Biochemist: The target is the DNA repair protein RadC from Erysipelotrichales, possibly just one domain of it: MIKGLEQSSQPREKALLNGIESLTDEELLALLLRTGNKEQSVLDLSSTILREIQGMSGFHSITFAKLLSFKGINKAKAIGIMAALEFSKRINMHTDMNEIYDNPAKVFYHLENKMSHLSQEHFLIMILDNHNRLIAEKTLFVGSVNMSIVSAREIFREALAFNGVSIICVHNHPSGDAHPSSEDINMTQKLIELGKMMNVDIVDHIIIGRNQYYSFKAERVYSSI

The starting minibinder is: MTDEEIKEIAKEALKELYKLPAISKRQKKQVEKMIEGIDSGFFSAYQAYEIYLMVQELIEIFQ

Co-folded model of the target and the binder:
Amino acid sequence: MIKGLEQSSQPREKALLNGIESLTDEELLALLLRTGNKEQSVLDLSSTILREIQGMSGFHSITFAKLLSFKGINKAKAIGIMAALEFSKRINMHTDMNEIYDNPAKVFYHLENKMSHLSQEHFLIMILDNHNRLIAEKTLFVGSVNMSIVSAREIFREALAFNGVSIICVHNHPSGDAHPSSEDINMTQKLIELGKMMNVDIVDHIIIGRNQYYSFKAERVYSSI
Amino acid sequence: MTDEEIKEIAKEALKELYKLPAISKRQKKQVEKMIEGIDSGFFSAYQAYEIYLMVQELIEIFQ
């Protein structure tokens, strides 16, 4: 009977029988969308979306306007997808708070998904307590990260506002190459001296690339693969 | 204000911080290093202005 074959292939029924983790990316997106449009099933619509954004990784940079550009995505569906992405982001942030960040690998794996695929440089600080536990995390600057954009005053004001004892500086290179530029080195040397004056130590500065990161403390590039 | 004038006000603020009773020997050493960094050109005039502003905030805290 046609119903029996379709029942075992339907995303909701498959998730109930085999667990949510058994779903393909298309099937998972279909659950969020719930319905297709006049011309496409929800699975066909999901496949179209994923193809157009070049797979699941395309959701890192997706916008509300881009979602609305797809046939069958109304404001309600677009907001629903944006809400699911934001909900996941907030869960990840809460899971990682109060973890101890005493080595660069932990920093990289904490921030890799957030930062390694960004199209612009972002400069972020991780604010730590006296046990190196993460108590706050803030992106402070977006764009070409250099001394004309990076304000040391703003960095240390934020650290002190959270009662931070120390900070880790992090920025990404959109190129994927984690090697520091001469400006990165210069900026880092100056921030370290300013941190000593402010009594808020710069524990490390991590540059995030794709499948690699640089630690100024260790003075080396690490590969994650 | 000229770059030289900016560097001078930053150094004067650092000297005021240096004199405060609450400042430790370690902090006094760091203040000396900051003044040297301004004199040597390690810090630009723009960065010296940021140092000035941060030092003024520290002075208010330690008073």
């Amino acid at each position: 009977m046609i119903k029996g074959l379709e029942q075992s292939s339907q995303p909701r029924e498959k998730a109930l029988l085999n667990g949510i983790e058994s779903l393909t990316d298309e099937e998972l997106l279909a659950l969020l969308l719930r319905t297709g449009n006049k011309e496409q099933s929800v699975l066909d619509l999901s496949s179209t979306i994923l193809r157009e954004i070049q797979g699941m990784s395309g959701f890192h940079s997706i916008t509300f306007a881009k979602l609305l550009s797809f046939k069958g995505i109304n404001k309600a569906k677009a907001i629903g997808i944006m809400a699911a992405l934001e909900f996941s982001k907030r869960i990840n942030m809460h899971t990682d708070m109060n973890e101890i960040y005493d080595n660069p690998a932990k920093v990289f794996y904490h921030l890799e998904n957030k930062m390694s695929h960004l199209s612009q440089e972002h400069f972020l600080i991780m604010i730590l307590d006296n046990h190196n536990r993460l108590i706050a995390e803030k992106t402070l600057f977006v764009g070409s990260v250099n001394m004309s954009i990076v304000s040391a005053r703003e960095i240390f004001r934020e650290a002190l506002a959270f009662n931070g004892v120390s900070i880790i500086c992090v920025h990404n290179h959109p190129s994927g190459d984690a090697h520091p530029s001469s400006e990165d080195i210069n900026m880092t040397q100056k921030l370290i001296e300013l941190g000593k004056m402010m009594n808020v130590d710069i524990v490390d500065h991590i540059i995030i690339g794709r499948n690699q990161y640089y630690s100024f403390k260790a003075e080396r590039v690490y590969s994650s693969i | 204000m000229t770059d030289e004038e900016i560097k001078e006000i930053a150094k004067e603020a650092l000297k005021e911080l240096y004199k405060l009773p609450a400042i430790s020997k370690r902090q006094k050493k760091q203040v000396e290093k900051m003044i040297e960094g301004i004199d040597s050109g390690f810090f630009s005039a723009y960065q010296a202005y940021e140092i000035y502003l941060m030092v003024q905030e520290l002075i208010e805290i330690f008073q």

Where do they meet?

Structural biologist: The binder's second and third helices, and the loop between them, cover a hydrophobic patch formed by the target's L194, M197 and M198. Around it lie the target's S151, R153, K190, E193 and K196. Every structure and binding outcome here is computed, not measured.

Biochemist: Binder E50, in helix 3, hydrogen-bonds to the target's S151 and the backbone of A152. Would E50I be an upgrade?

Structural biologist: No, a predicted downgrade. Isoleucine rests against the target's I149 and V150, but its side chain cannot hydrogen-bond, which probably costs more than the new packing returns. We keep the start as the working design.

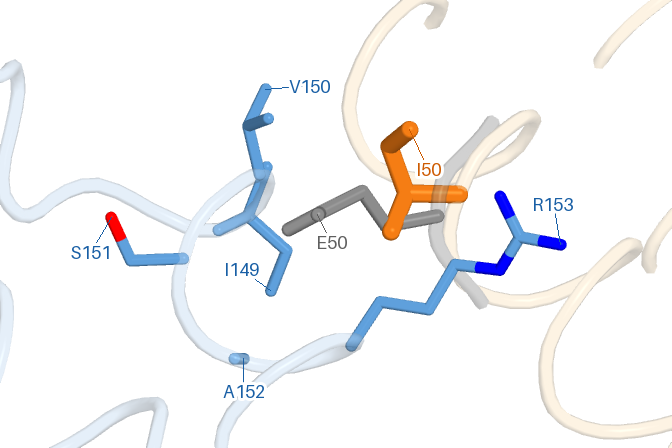
E50I beside target residues I149 to R153, with the old side chain gray, the new one orange and the target's residues blue. Here and below, any dashes link polar atoms that lie close in one sampled model; the text follows the consensus of the predictions, so the two can differ.

Biochemist: Binder L58, further along that helix, lies against the target's M198. Which way, if any, would L58I move binding?

Structural biologist: Downward, in the prediction. Isoleucine still reaches M198, so the contacts don't explain it. Branching next to the backbone may suit this helical position less well.

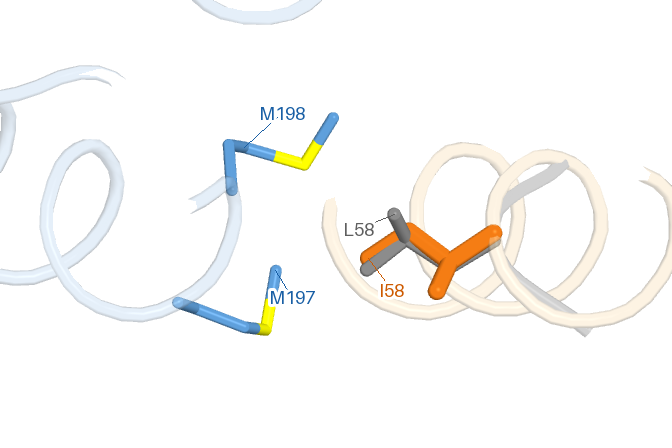
L58I with the target's M197 and M198.

Biochemist: Binder Q30, in helix 2, hydrogen-bonds to both the side chain and backbone of the target's E193, and leans on K196 and M197. Might Q30M bind more poorly?

Structural biologist: Yes, far poorer binding is expected, and no reliable pose emerges. Methionine has similar reach but lacks the amide, suggesting that those hydrogen bonds help locate the helix.

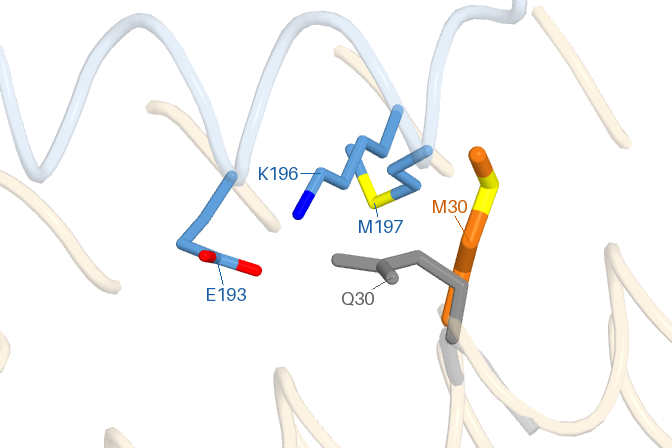
Q30M laid onto the working design's pose, with the target's E193, K196 and M197.

Biochemist: In the loop, binder F42 covers the target's Q189, K190 and E193, and its backbone hydrogen-bonds to K190. With F42L, would binding suffer?

Structural biologist: Yes, severely, by the prediction, which cannot place this mutant with confidence. A broad ring can lie across the aliphatic stems of those polar residues, and leucine presumably covers too little.

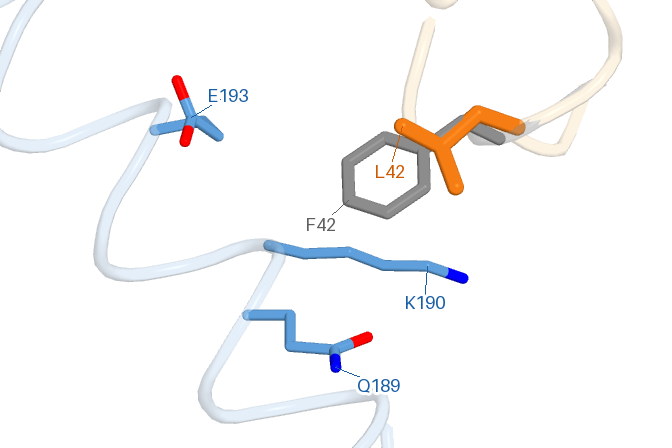
F42L overlaid on the working design's pose, near the target's Q189, K190 and E193.

Biochemist: Return to binder Q30 and its hydrogen bonds with the target's E193. Would Q30E be an upgrade?

Structural biologist: No, the model has it as a downgrade. Packing against K196 and M197 survives, but the hydrogen bonds go, and a negative charge now sits near E193. Binder K33 also loses its salt bridge to E193. Neither glutamate nor methionine can donate side-chain hydrogen bonds as glutamine does, which could explain both results.

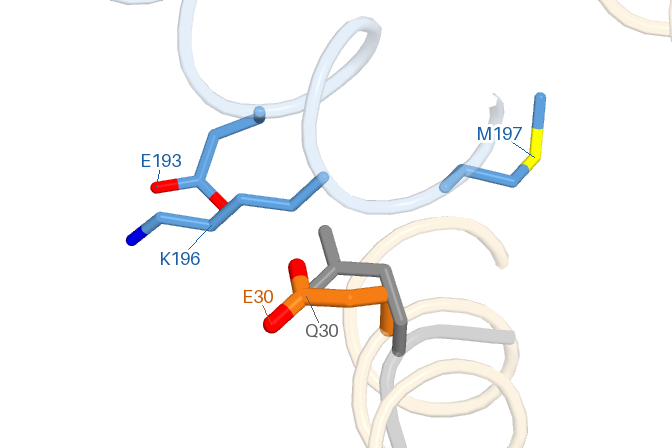
Q30E with the target's E193, K196 and M197.

Biochemist: Binder L14, in helix 1, only grazes the target's M197. In what direction would L14F take binding?

Structural biologist: Downward, as computed. The ring does settle against M197, but binder F43 loses contact with the target's L194, and binder E50 loses its bond to A152. The added bulk may nudge the rest of the interface out of place.

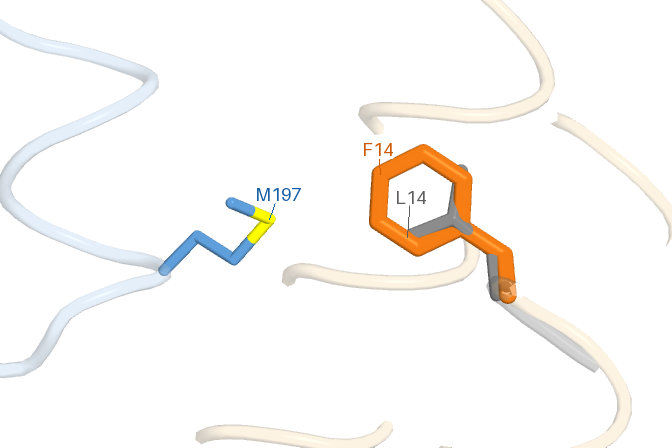
L14F next to the target's M197.

Biochemist: Binder V55, in helix 3, sits against that same M197. Should we expect V55W to bind more poorly?

Structural biologist: Yes, predicted binding falls sharply, with no trustworthy pose. Tryptophan is probably too large for a space that valine fits.

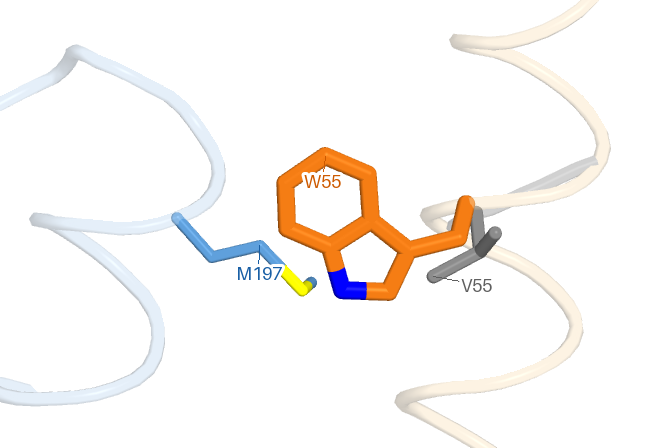
V55W superimposed on the working design's pose, with the target's M197.

Biochemist: Binder F43, in the loop, nestles against the target's K190 and L194. Would binding suffer with F43N?

Structural biologist: Yes, the predicted loss is large, and the binder's placement becomes uncertain. A small polar amide is likely a poor partner for a leucine and the stem of a lysine.

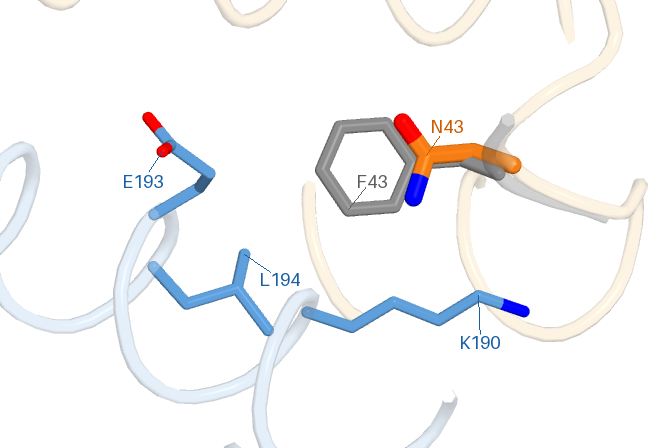
F43N laid onto the working design's pose, with the target's K190, E193 and L194.

Biochemist: Suppose the ring facing K190 and L194 gives way to leucine instead. Is F43L an upgrade?

Structural biologist: No, a steep predicted downgrade, again without a dependable pose. Hydrophobicity alone seems insufficient, so both replacements point to the ring's size or flat shape. The working design is still the starting sequence.

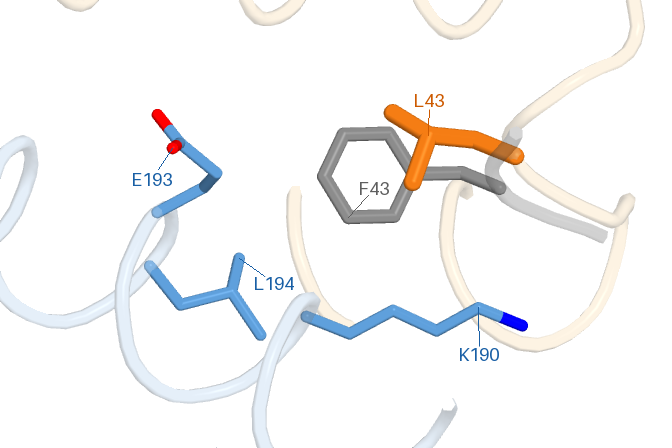
F43L overlaid on the working design's pose, with the target's K190, E193 and L194.

Biochemist: Binder E57, in helix 3, forms a salt bridge with the target's R153. Where would E57D move binding, if anywhere?

Structural biologist: Upward, in the prediction. Aspartate keeps the salt bridge, so the contacts offer no clear reason. A shorter side chain may give up less freedom on pairing. D57 joins the working design.

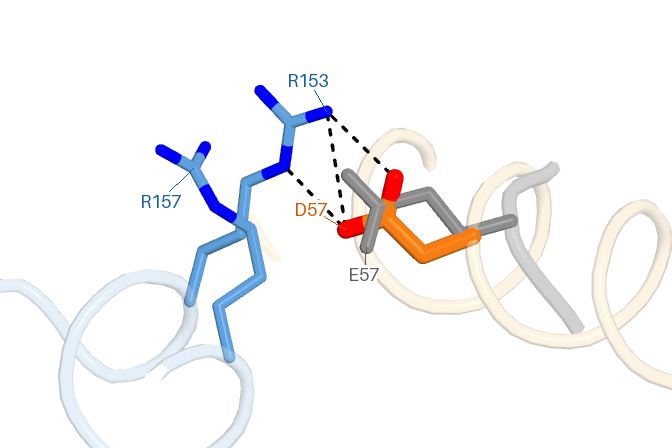
E57D with the target's R153 and R157.

Biochemist: In this working design, binder L58 touches both M197 and M198 of the target. Might L58F bind more poorly?

Structural biologist: Yes, much poorer binding is expected. The ring contacts only M198, while binder M34 loses the target's L194 and binder M54 loses M197. Together with the isoleucine mutant, this suggests that leucine's particular shape matters. L58 stays.

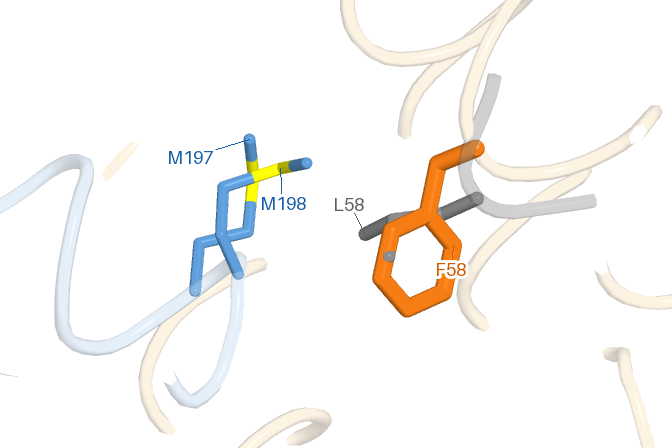
L58F with the target's M197 and M198.

Biochemist: Binder E32, in helix 2, has no persistent contact with the target. Would E32K hurt binding?

Structural biologist: No, predicted binding improves. Lysine makes no lasting contact either. Elsewhere, binder Q27 now touches the target's N199, and binder E50 loses a hydrogen bond to the backbone of R153. Any benefit is presumably indirect, perhaps through overall charge. We carry K32 forward.

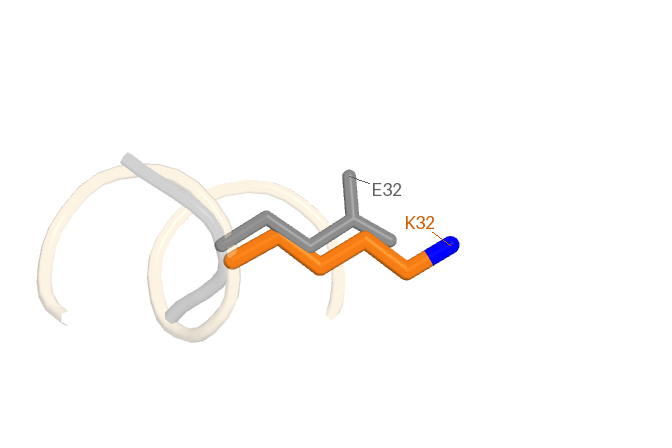
E32K, with no target residue close enough to be drawn.

Biochemist: Binder L20, in a loop, also makes no steady contact. Would L20Y be an upgrade?

Structural biologist: Yes, a predicted upgrade. Tyrosine does not engage the target steadily, though binder I61 now meets the target's L160. The binder may settle a little differently, but the link is unclear. Y20 enters the working design.

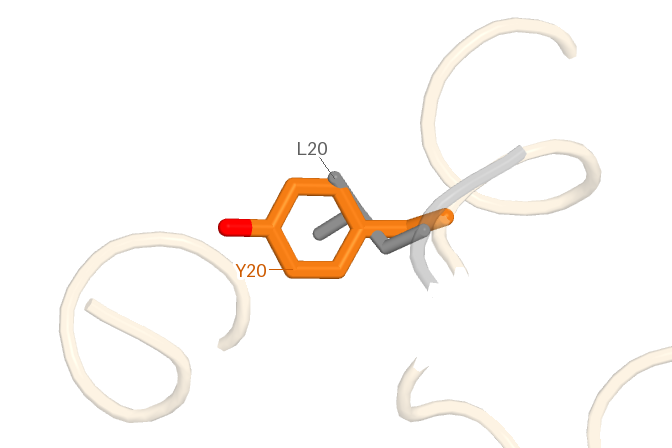
L20Y, with no target residue near enough to show.

Biochemist: Binder M34, in helix 2, lies across the target's E193, L194 and M197. Which way would M34I shift binding?

Structural biologist: Neither way; predicted binding is about the same. Isoleucine gives up E193 but keeps L194 and M197, so the hydrophobic contacts are probably the ones that count. The working design keeps methionine.

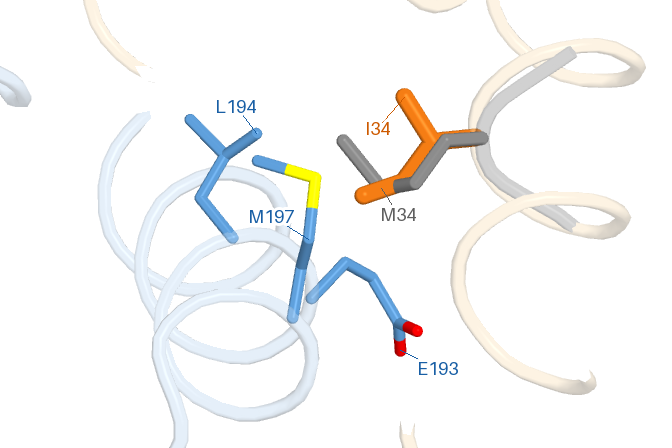
M34I with the target's E193, L194 and M197.

Biochemist: Binder Q47, in helix 3, touches the target's M147 and K190, and hydrogen-bonds to that lysine. Might Q47L bind more poorly?

Structural biologist: Yes, far more poorly in the model. The binder adopts a different pose, where the leucine merely brushes the target's L194. The bond to K190 may help hold the original orientation, so Q47 stays.

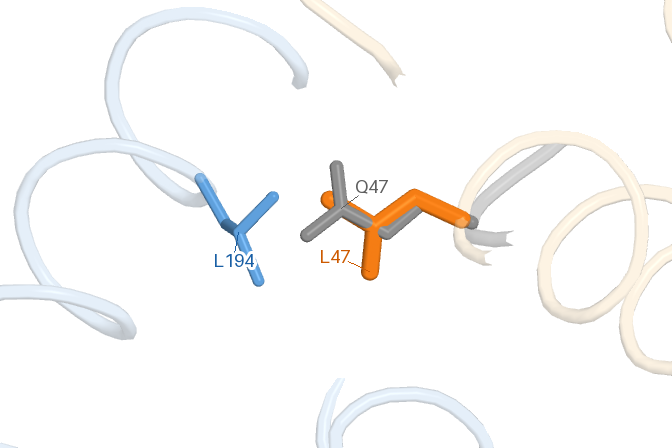
Q47L near the target's L194, with the old binder laid onto the new pose.

Biochemist: Which design comes out best overall?

Structural biologist: The one combining E57D, E32K and L20Y: MTDEEIKEIAKEALKELYKYPAISKRQKKQVKKMIEGIDSGFFSAYQAYEIYLMVQDLIEIFQ

Its predicted binding is far better than the start's, and its interface is modelled with confidence.

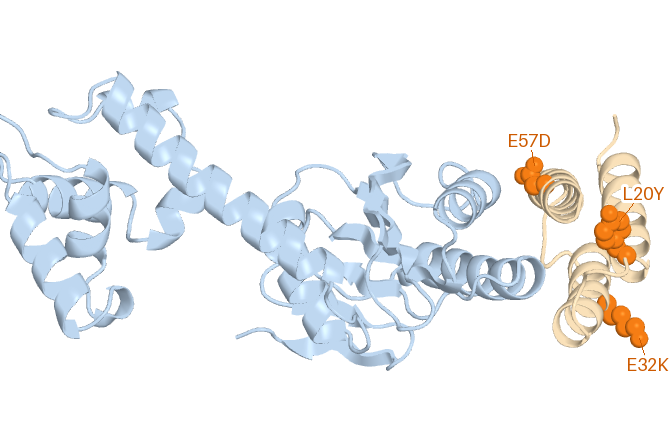
The final complex, with the target pale blue, the binder pale orange and the side chains that differ from the start as orange spheres.

Biochemist: So what does this target want from a binder?

Structural biologist: The predictions favor a close-fitting hydrophobic center over the target's L194, M197 and M198. On the binder, that means methionine or isoleucine at 34, valine at 55 and leucine at 58. M54 also spans this patch, though it is untested. Phenylalanines at 42 and 43 suit the surface around the target's K190.

At the rim, they favor matched polar partners: binder Q30 for the target's E193, Q47 for K190, E50 for S151 and A152, and D57 for R153. Away from direct contact, binder Y20 and K32 are preferred, for uncertain reasons.

They argue against adding bulky rings at binder positions 14, 55 or 58, shrinking either loop phenylalanine, putting an acid at 30 beside the target's E193, or trading the rim's hydrogen bonds for hydrophobic side chains.